The binder covers a patch near the C-terminus of Fis, a DNA-binding protein from Pirellulaceae. The patch is mostly helical, running from an acidic and polar edge across a glycine-rich loop to an arginine-bearing final helix.

Target sequence: MQPPNDVSQSSSAKKERNPSSQTPESSERAPWETALIQEIQQLLNDDSEIILDEIHERVDRVLFDHVLTECGGNISEASKRLGISRPTLRNRVRQLG

Starting nanobody (VHH): QVQLVESGGGLVQAGGSLRLSCAASGYTDDILKMGWYRQAPGKERELVAGIFLTIGVTYYADSVKGRFTISRDNAKNTVYLQMNSLKPEDTAVYYCAAPLWDDSGTVYWGQGTQVTVSS

A model of the two together, with the target as the first chain:
């Protein structure tokens, strides 16, 4: 027995598997991706040899800033939401300072 | 081992402003964050605002968002609480707090400073 495809078209969740394979890279890039590429290009222009670490640090700072703020500074709740252990989060927060 | 010295409390009319300061001294390397709690008569002590010293992240109780701003001066080991648009319900003793890096519940507290907002 198979579900009929025709009946659910009106609800119109086009959940085909992948718009990503059809997306032209430059015309459909999200604004945050454009900003990230600009930072990467800046590092390339500066001849940085540690771009991976520099980008990860910048991303981690934004991520932890937002999640810690939303959690009211609660390390236990933030670590749960971030999917990392409390000691790992504390170490990351210390290192980013 | 850590001493916290608060200042800046006082009496102010509703709608007014006050700025609290908390200076930390002693062995401060293990302080994770600093912040302010308050306790009104007959109520439990509640969080007001805090700041993580290393990363600079701030957080606020809902009742003070948009009115209070916490900040830090790392050179002086001092945090500040700018309190604007004060309301009578902000009347309380305000305590500076500095939790340690562990979750044991060990927290250094200041002596408290009274803030009274008259209507």
């Amino acid at each position: 027995m198979q579900p009929p495809n025709d009946v659910s078209q009106s609800s119109s969740a086009k959940k085909e598997r992948n718009p990503s394979s059809q997306t032209p890279e430059s015309s459909e890039r999200a604004p945050w991706e454009t900003a990230l590429i600009q930072e990467i290009q800046q590092l390339l222009n500066d001849d940085s040899e540690i771009i991976l670490d520099e980008i990860h640090e910048r991303v981690d700072r934004v991520l932890f800033d937002h999640v810690l703020t939303e959690c009211g500074g609660n390390i236990s709740e933030a670590s749960k939401r971030l999917g990392i252990s409390r000691p790992t989060l504390r170490n990351r927060v210390r290192q980013l300072g | 081992q850590v001493q916290l010295v608060e200042s800046g409390g006082g009496l102010v009319q509703a709608g007014g402003s006050l700025r609290l300061s908390c200076a930390a001294s002693g062995y401060t390397d293990d302080i994770l964050k600093m912040g302010w709690y308050r306790q009104a008569p007959g109520k439990e002590r509640e969080l007001v605002a805090g700041i993580f010293l290393t990363i600079g992240v701030t957080y606020y109780a809902d009742s003070v968002k948009g009115r209070f701003t916490i900040s830090r001066d790392n050179a002086k080991n001092t945090v500040y609480l700018q309190m604007n648009s004060l309301k009578p319900e902000d009347t309380a003793v305000y305590y500076c707090a500095a939790p340690l890096w562990d979750d044991s519940g060990t927290v250094y507290w200041g002596q408290g400073t009274q803030v009274t907002v008259s209507s």

Nothing here comes from the bench: the structures and all effects on binding are computed. Residues are numbered sequentially along each chain, not by an antibody scheme. Mutations are always in the binder, and the residues they contact belong to the target.

The first trial combines F52D in CDR2 with D103Y in CDR3. Neither old residue has contacts we can trust, because the starting design has no reliable pose. The pair is predicted to be deleterious. The variant also fails to dock convincingly, leaving no structural explanation, and the start remains the running best.

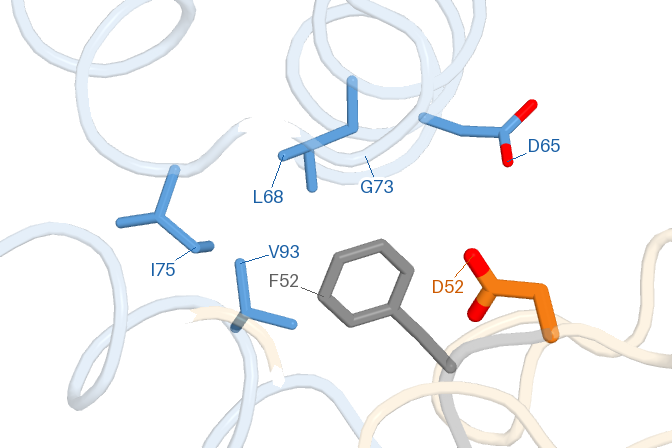
F52D near target L68, G73 and I75, with the old side chain gray, the new one orange and target residues blue. In every panel, a dashed line is a polar contact in that particular model; some don't hold up in repeat predictions, and the text doesn't count them.

Still on the starting design, and so without known contacts, L32M in CDR1 is paired with P99E in CDR3. This comes out ahead in the prediction and becomes the running best. A pose now emerges, with M32 against target I75 and R90, and E99 forming a salt bridge to R90. Flexible nonpolar packing and a complementary charge could both help, but their contributions cannot be separated.

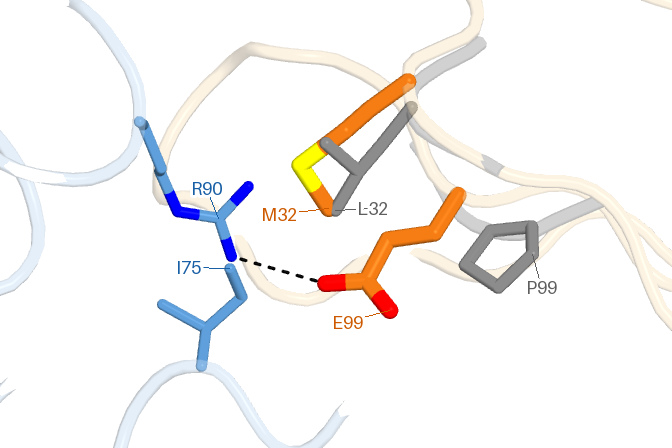
L32M and P99E with target I75 and R90.

W101E replaces a CDR3 tryptophan that lies against R90, V93 and R94. Predicted binding is weaker. The glutamate packs on R94 and pairs with its charge, but leaves R90 and V93. The binder also loses salt bridges from D30 to R94 and D103 to R86, and a backbone hydrogen bond from L100 to R90. One new ion pair apparently cannot replace a broad ring.

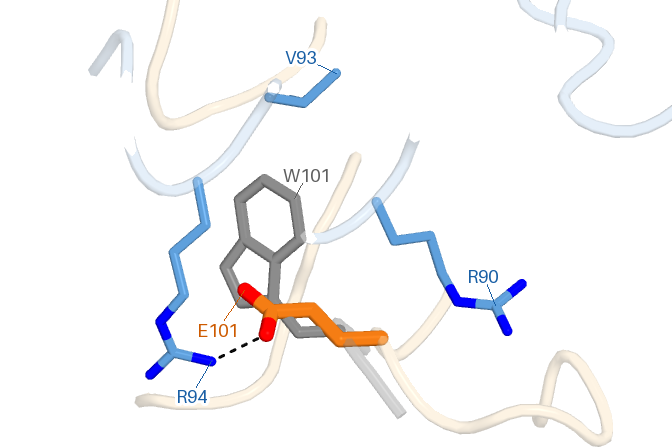
W101E with target R90, V93 and R94.

In CDR2, T58Q lengthens a residue that only grazes T69. The change is predicted to be neutral and is not kept. Glutamine makes equally little contact, suggesting that this side chain matters little, although the binder's V57 slips off T69.

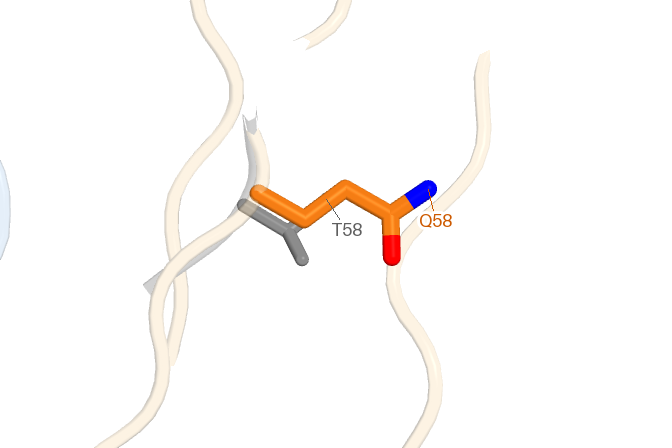
T58Q, with no target residue close enough to draw.

Next door, Y59L removes a tyrosine resting on G72 and G73. The variant is expected to be a much weaker binder, and it no longer has a dependable pose. Glycines leave the backbone exposed, and a flat ring probably lies on it better than a branched leucine can.

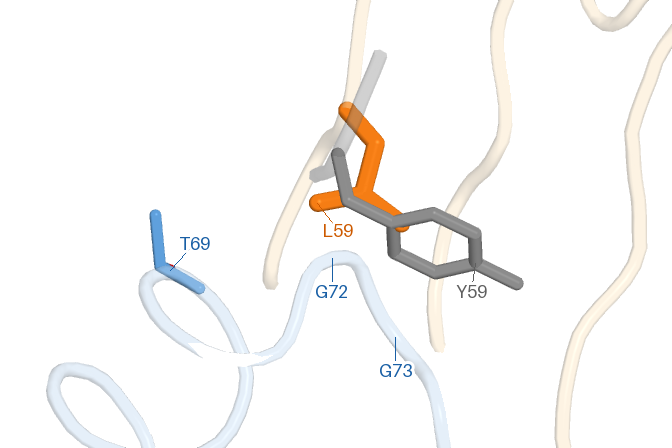
Y59L with target T69, G72 and G73.

W101L puts an aliphatic residue in place of the tryptophan spanning R90, V93 and R94. It ranks lower. Leucine packs on R94 and has a backbone hydrogen bond to R90, but misses V93, and the binder's D29 loses its backbone bond to R94. Hydrophobicity alone seems insufficient here.

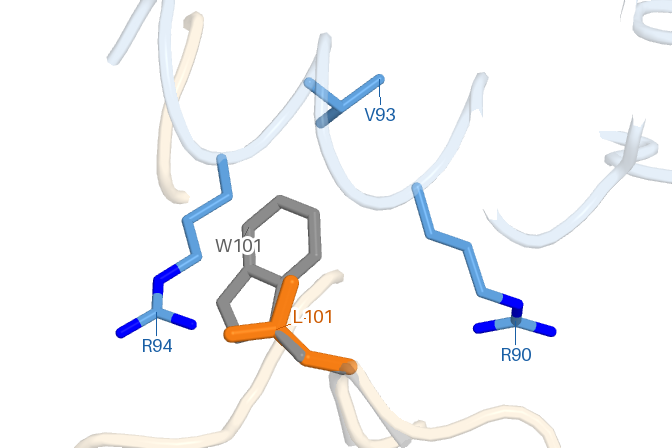
W101L with target R90, V93 and R94.

D30G strips away a CDR1 side chain that forms a salt bridge with R94. The prediction hardly moves, and the running best stands. Glycine makes no lasting contact, while the binder's D103 gains packing on R90. The bridge may be worth little, as is common for solvent-exposed ion pairs.

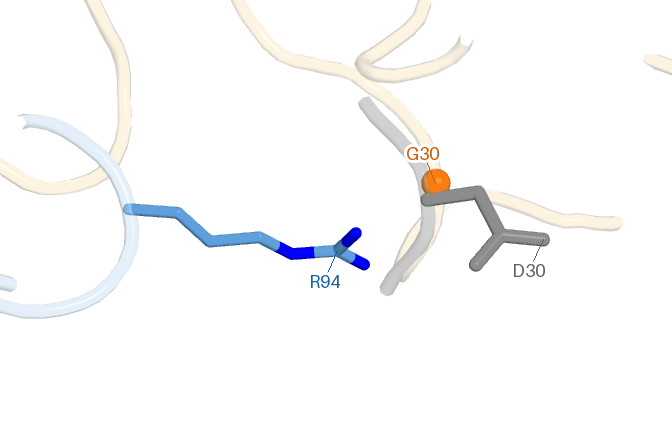
D30G with target R94.

D102E adds a methylene to a CDR3 residue with a backbone hydrogen bond to R90. It comes out behind in the prediction. E102 holds no steady contact, and the binder loses hydrogen bonds from D29 to R94 and T54 to V93, along with V57's packing on T69. Such scattered losses suggest that the longer side chain shifts the fit.

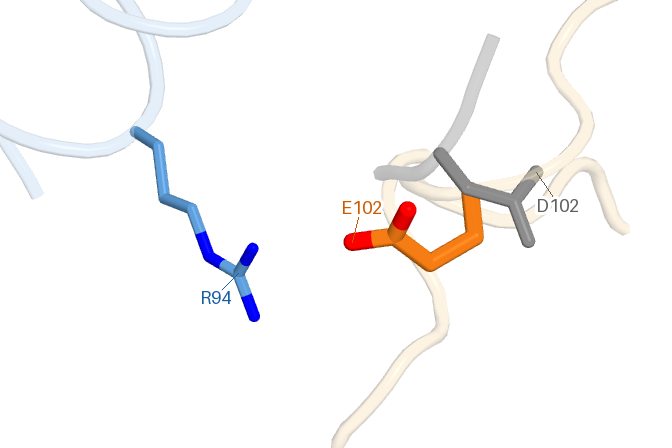
D102E with target R94.

W101Y exchanges the indole covering R90, V93 and R94 for a phenol. This is predicted to be beneficial and is carried forward. Tyrosine keeps all three contacts, and the binder's D103 now packs on P87. An aromatic face suits both arginine and valine, and the smaller ring may let the loop settle better, though the contacts barely distinguish the two.

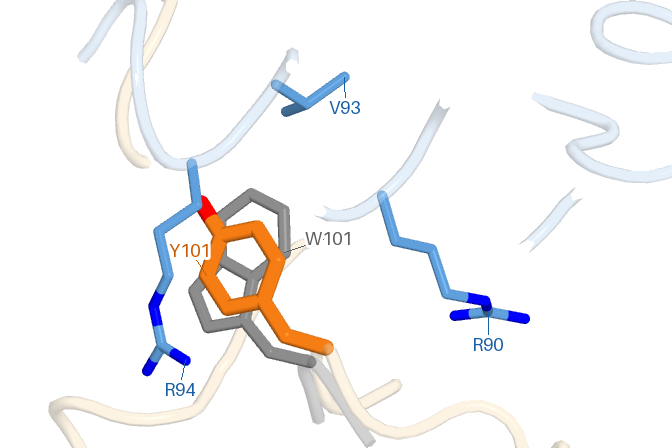
W101Y with target R90, V93 and R94.

Y59R offers a long, positively charged side chain where tyrosine lies on G72 and G73. Predicted binding is far weaker. As with leucine, no credible pose remains, so a planar guanidinium on a flexible arm seems a poor substitute for the ring.

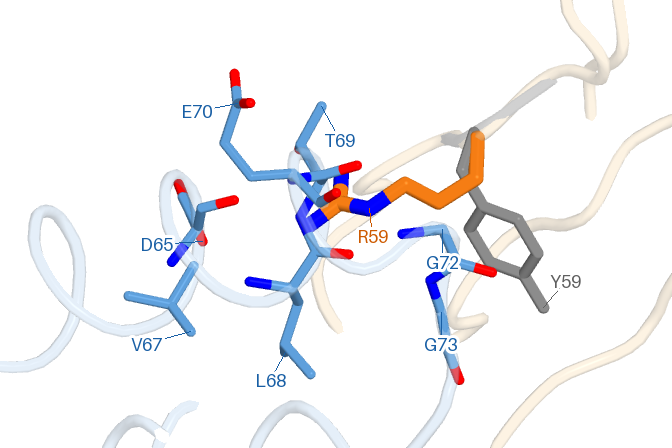
Y59R laid onto the earlier design's pose, with target residues including T69, G72 and G73.

D30S swaps the aspartate paired with R94 for a small, uncharged polar residue. It ranks about level with the running best and is set aside. Serine only brushes R94, which agrees with the glycine result: this charge appears dispensable.

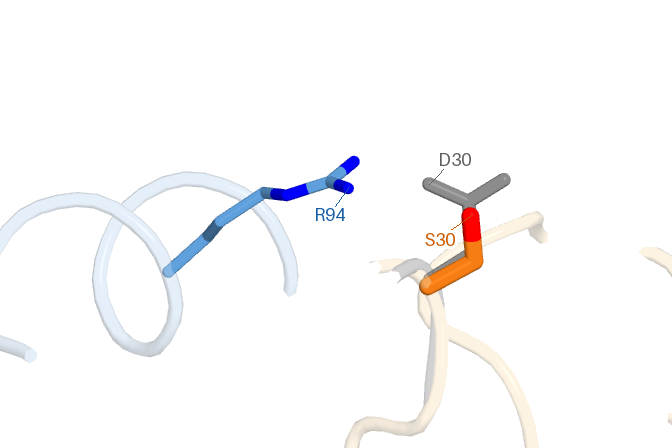
D30S with target R94.

T54N alters a CDR2 threonine that hydrogen-bonds to the backbone of V93. The variant is expected to be a stronger binder and takes over as the running best. Asparagine bonds to the backbone of both V93 and R94 and packs on G97. Carbonyls at the end of a helix lack their usual partners, and the amide plausibly caps them.

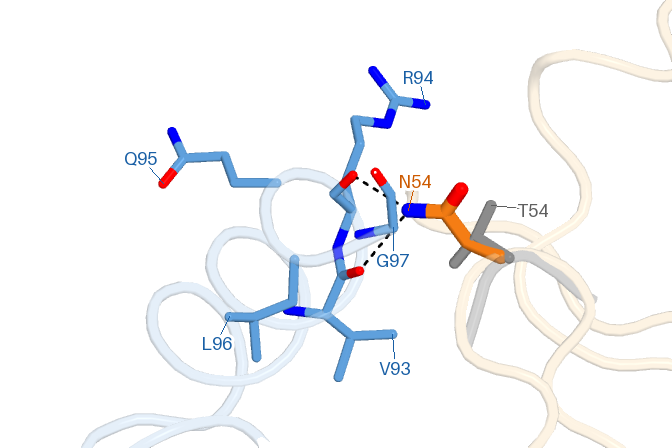
T54N with target V93, R94 and G97.

D29S changes a CDR1 aspartate that, in this pose, makes only glancing contact with R94. The predicted effect is neutral, so D29 stays. Serine has no persistent contact, but the binder's D102 picks up a salt bridge to R94. The nearby acids may be able to stand in for one another.

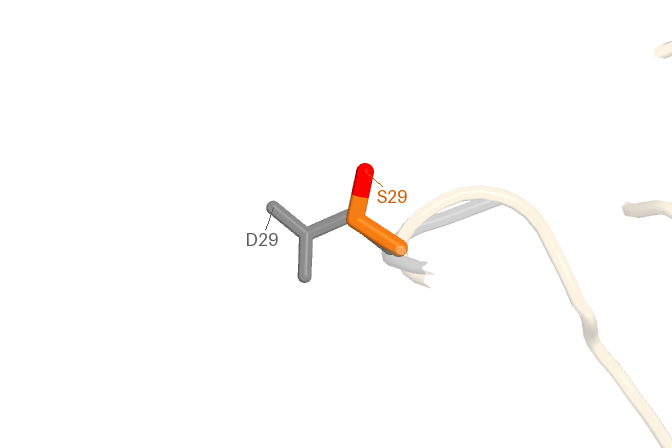
D29S, with no target residue close enough to draw.

V57T introduces a hydroxyl into a CDR2 valine that packs against D65. It ranks higher and joins the running best. Threonine hydrogen-bonds to D65 and packs on both D65 and T69. The binder's T58 gains a backbone bond to T69, while L100 gives up its own to R90. The likely benefit is a polar partner for the carboxylate with almost no change in shape.

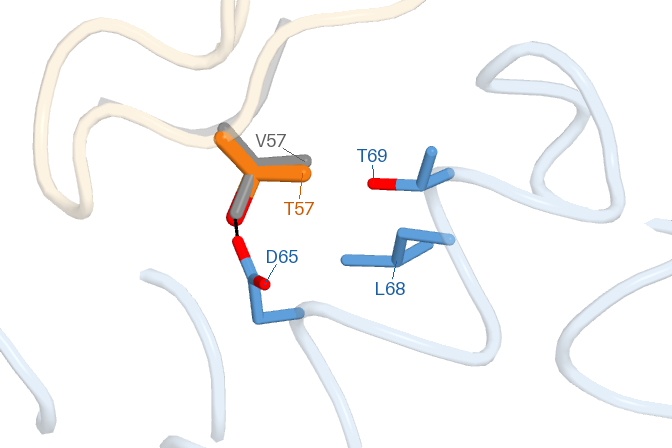
V57T with target D65, L68 and T69.

Y59P places proline where the tyrosine covers G72 and G73. The mutation is predicted to be deleterious, though less severely than leucine or arginine. Proline still packs on both glycines, and the binder's L47 reaches G72. However, backbone bonds from its D29 to R94 and T58 to T69 disappear, as does the D103 salt bridge to R90. A compact ring may partly imitate tyrosine while constraining the neighbouring backbone.

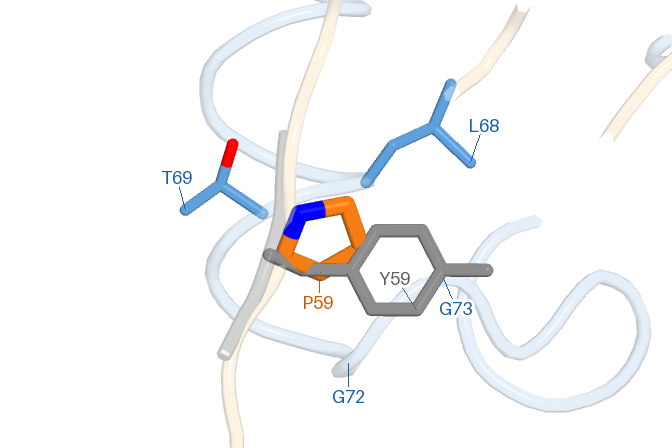
Y59P with target T69, G72 and G73.

N54V and T57V together replace the asparagine bonded to the V93 and R94 backbone and the threonine bonded to D65. Predicted binding weakens. The valines merely pack, V54 on R94 and V57 on D65. The binder's I55 and Y101 also leave V93, although M32 gains it. The missing hydrogen bonds are a likely cause. Valine has already ranked below threonine at 57, but the cost of N54V alone is unknown.

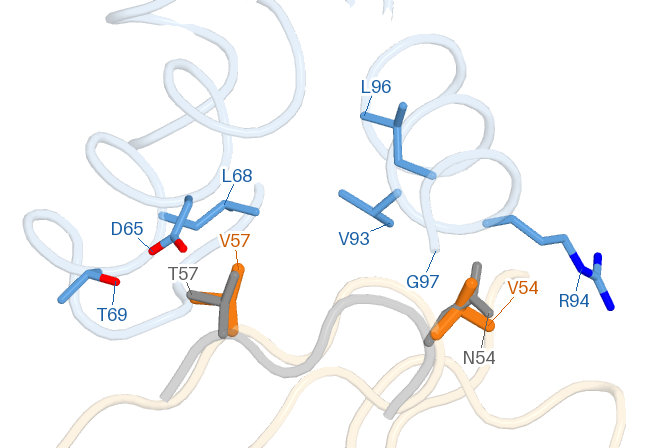
N54V and T57V with target D65, T69, V93 and R94.

Y101D puts a short acid in place of the ring over R90, V93 and R94. It falls behind in the prediction. Aspartate retains only a salt bridge to R94, and the binder's D29 and D30 both lose their bonds to that arginine. As with glutamate, the new acid seems to compete for R94 while leaving the surrounding surface uncovered.

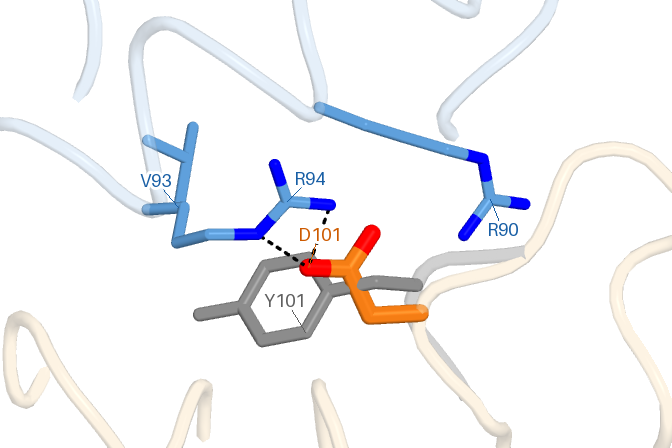
Y101D with target R90, V93 and R94.

The best design overall carries L32M, T54N, V57T, P99E and W101Y. It ranks far above the start in predicted binding, although its modelled interface is only moderately confident.

Final sequence: QVQLVESGGGLVQAGGSLRLSCAASGYTDDIMKMGWYRQAPGKERELVAGIFLNIGTTYYADSVKGRFTISRDNAKNTVYLQMNSLKPEDTAVYYCAAELYDDSGTVYWGQGTQVTVSS

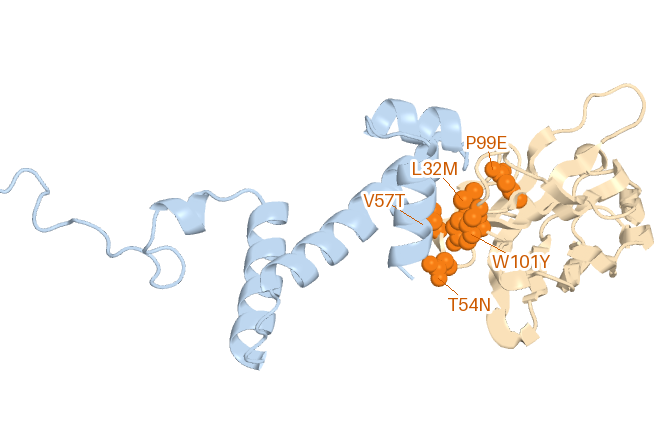
The final complex, with the target pale blue, the binder pale orange and side chains that differ from the start as orange spheres.

On this target, the predictions favor two aromatic anchors: tyrosine at binder position 59 on the G72–G73 loop, and tyrosine, ahead of tryptophan, at 101 across R90, V93 and R94. They also favor small hydrogen-bonding side chains, with asparagine at 54 for the end of the final helix and threonine at 57 for D65.

Between these, the binder's M32, F52 and I55 supply nonpolar packing around target L68, I75, V93 and L96, while its K33 bonds to the G73 backbone and D103 pairs with R90. None of these is tested alone. Neither is E99, which arrives with M32 and whose salt bridge is absent from the final model.

Binder positions 29, 30 and 58 tolerate the changes tried. The predictions argue against replacing Y59, trading the ring at 101 for leucine or an acid, lengthening D102, or making 54 and 57 both nonpolar. Even beside the target's arginines, they favor aromatic coverage over an extra negative charge.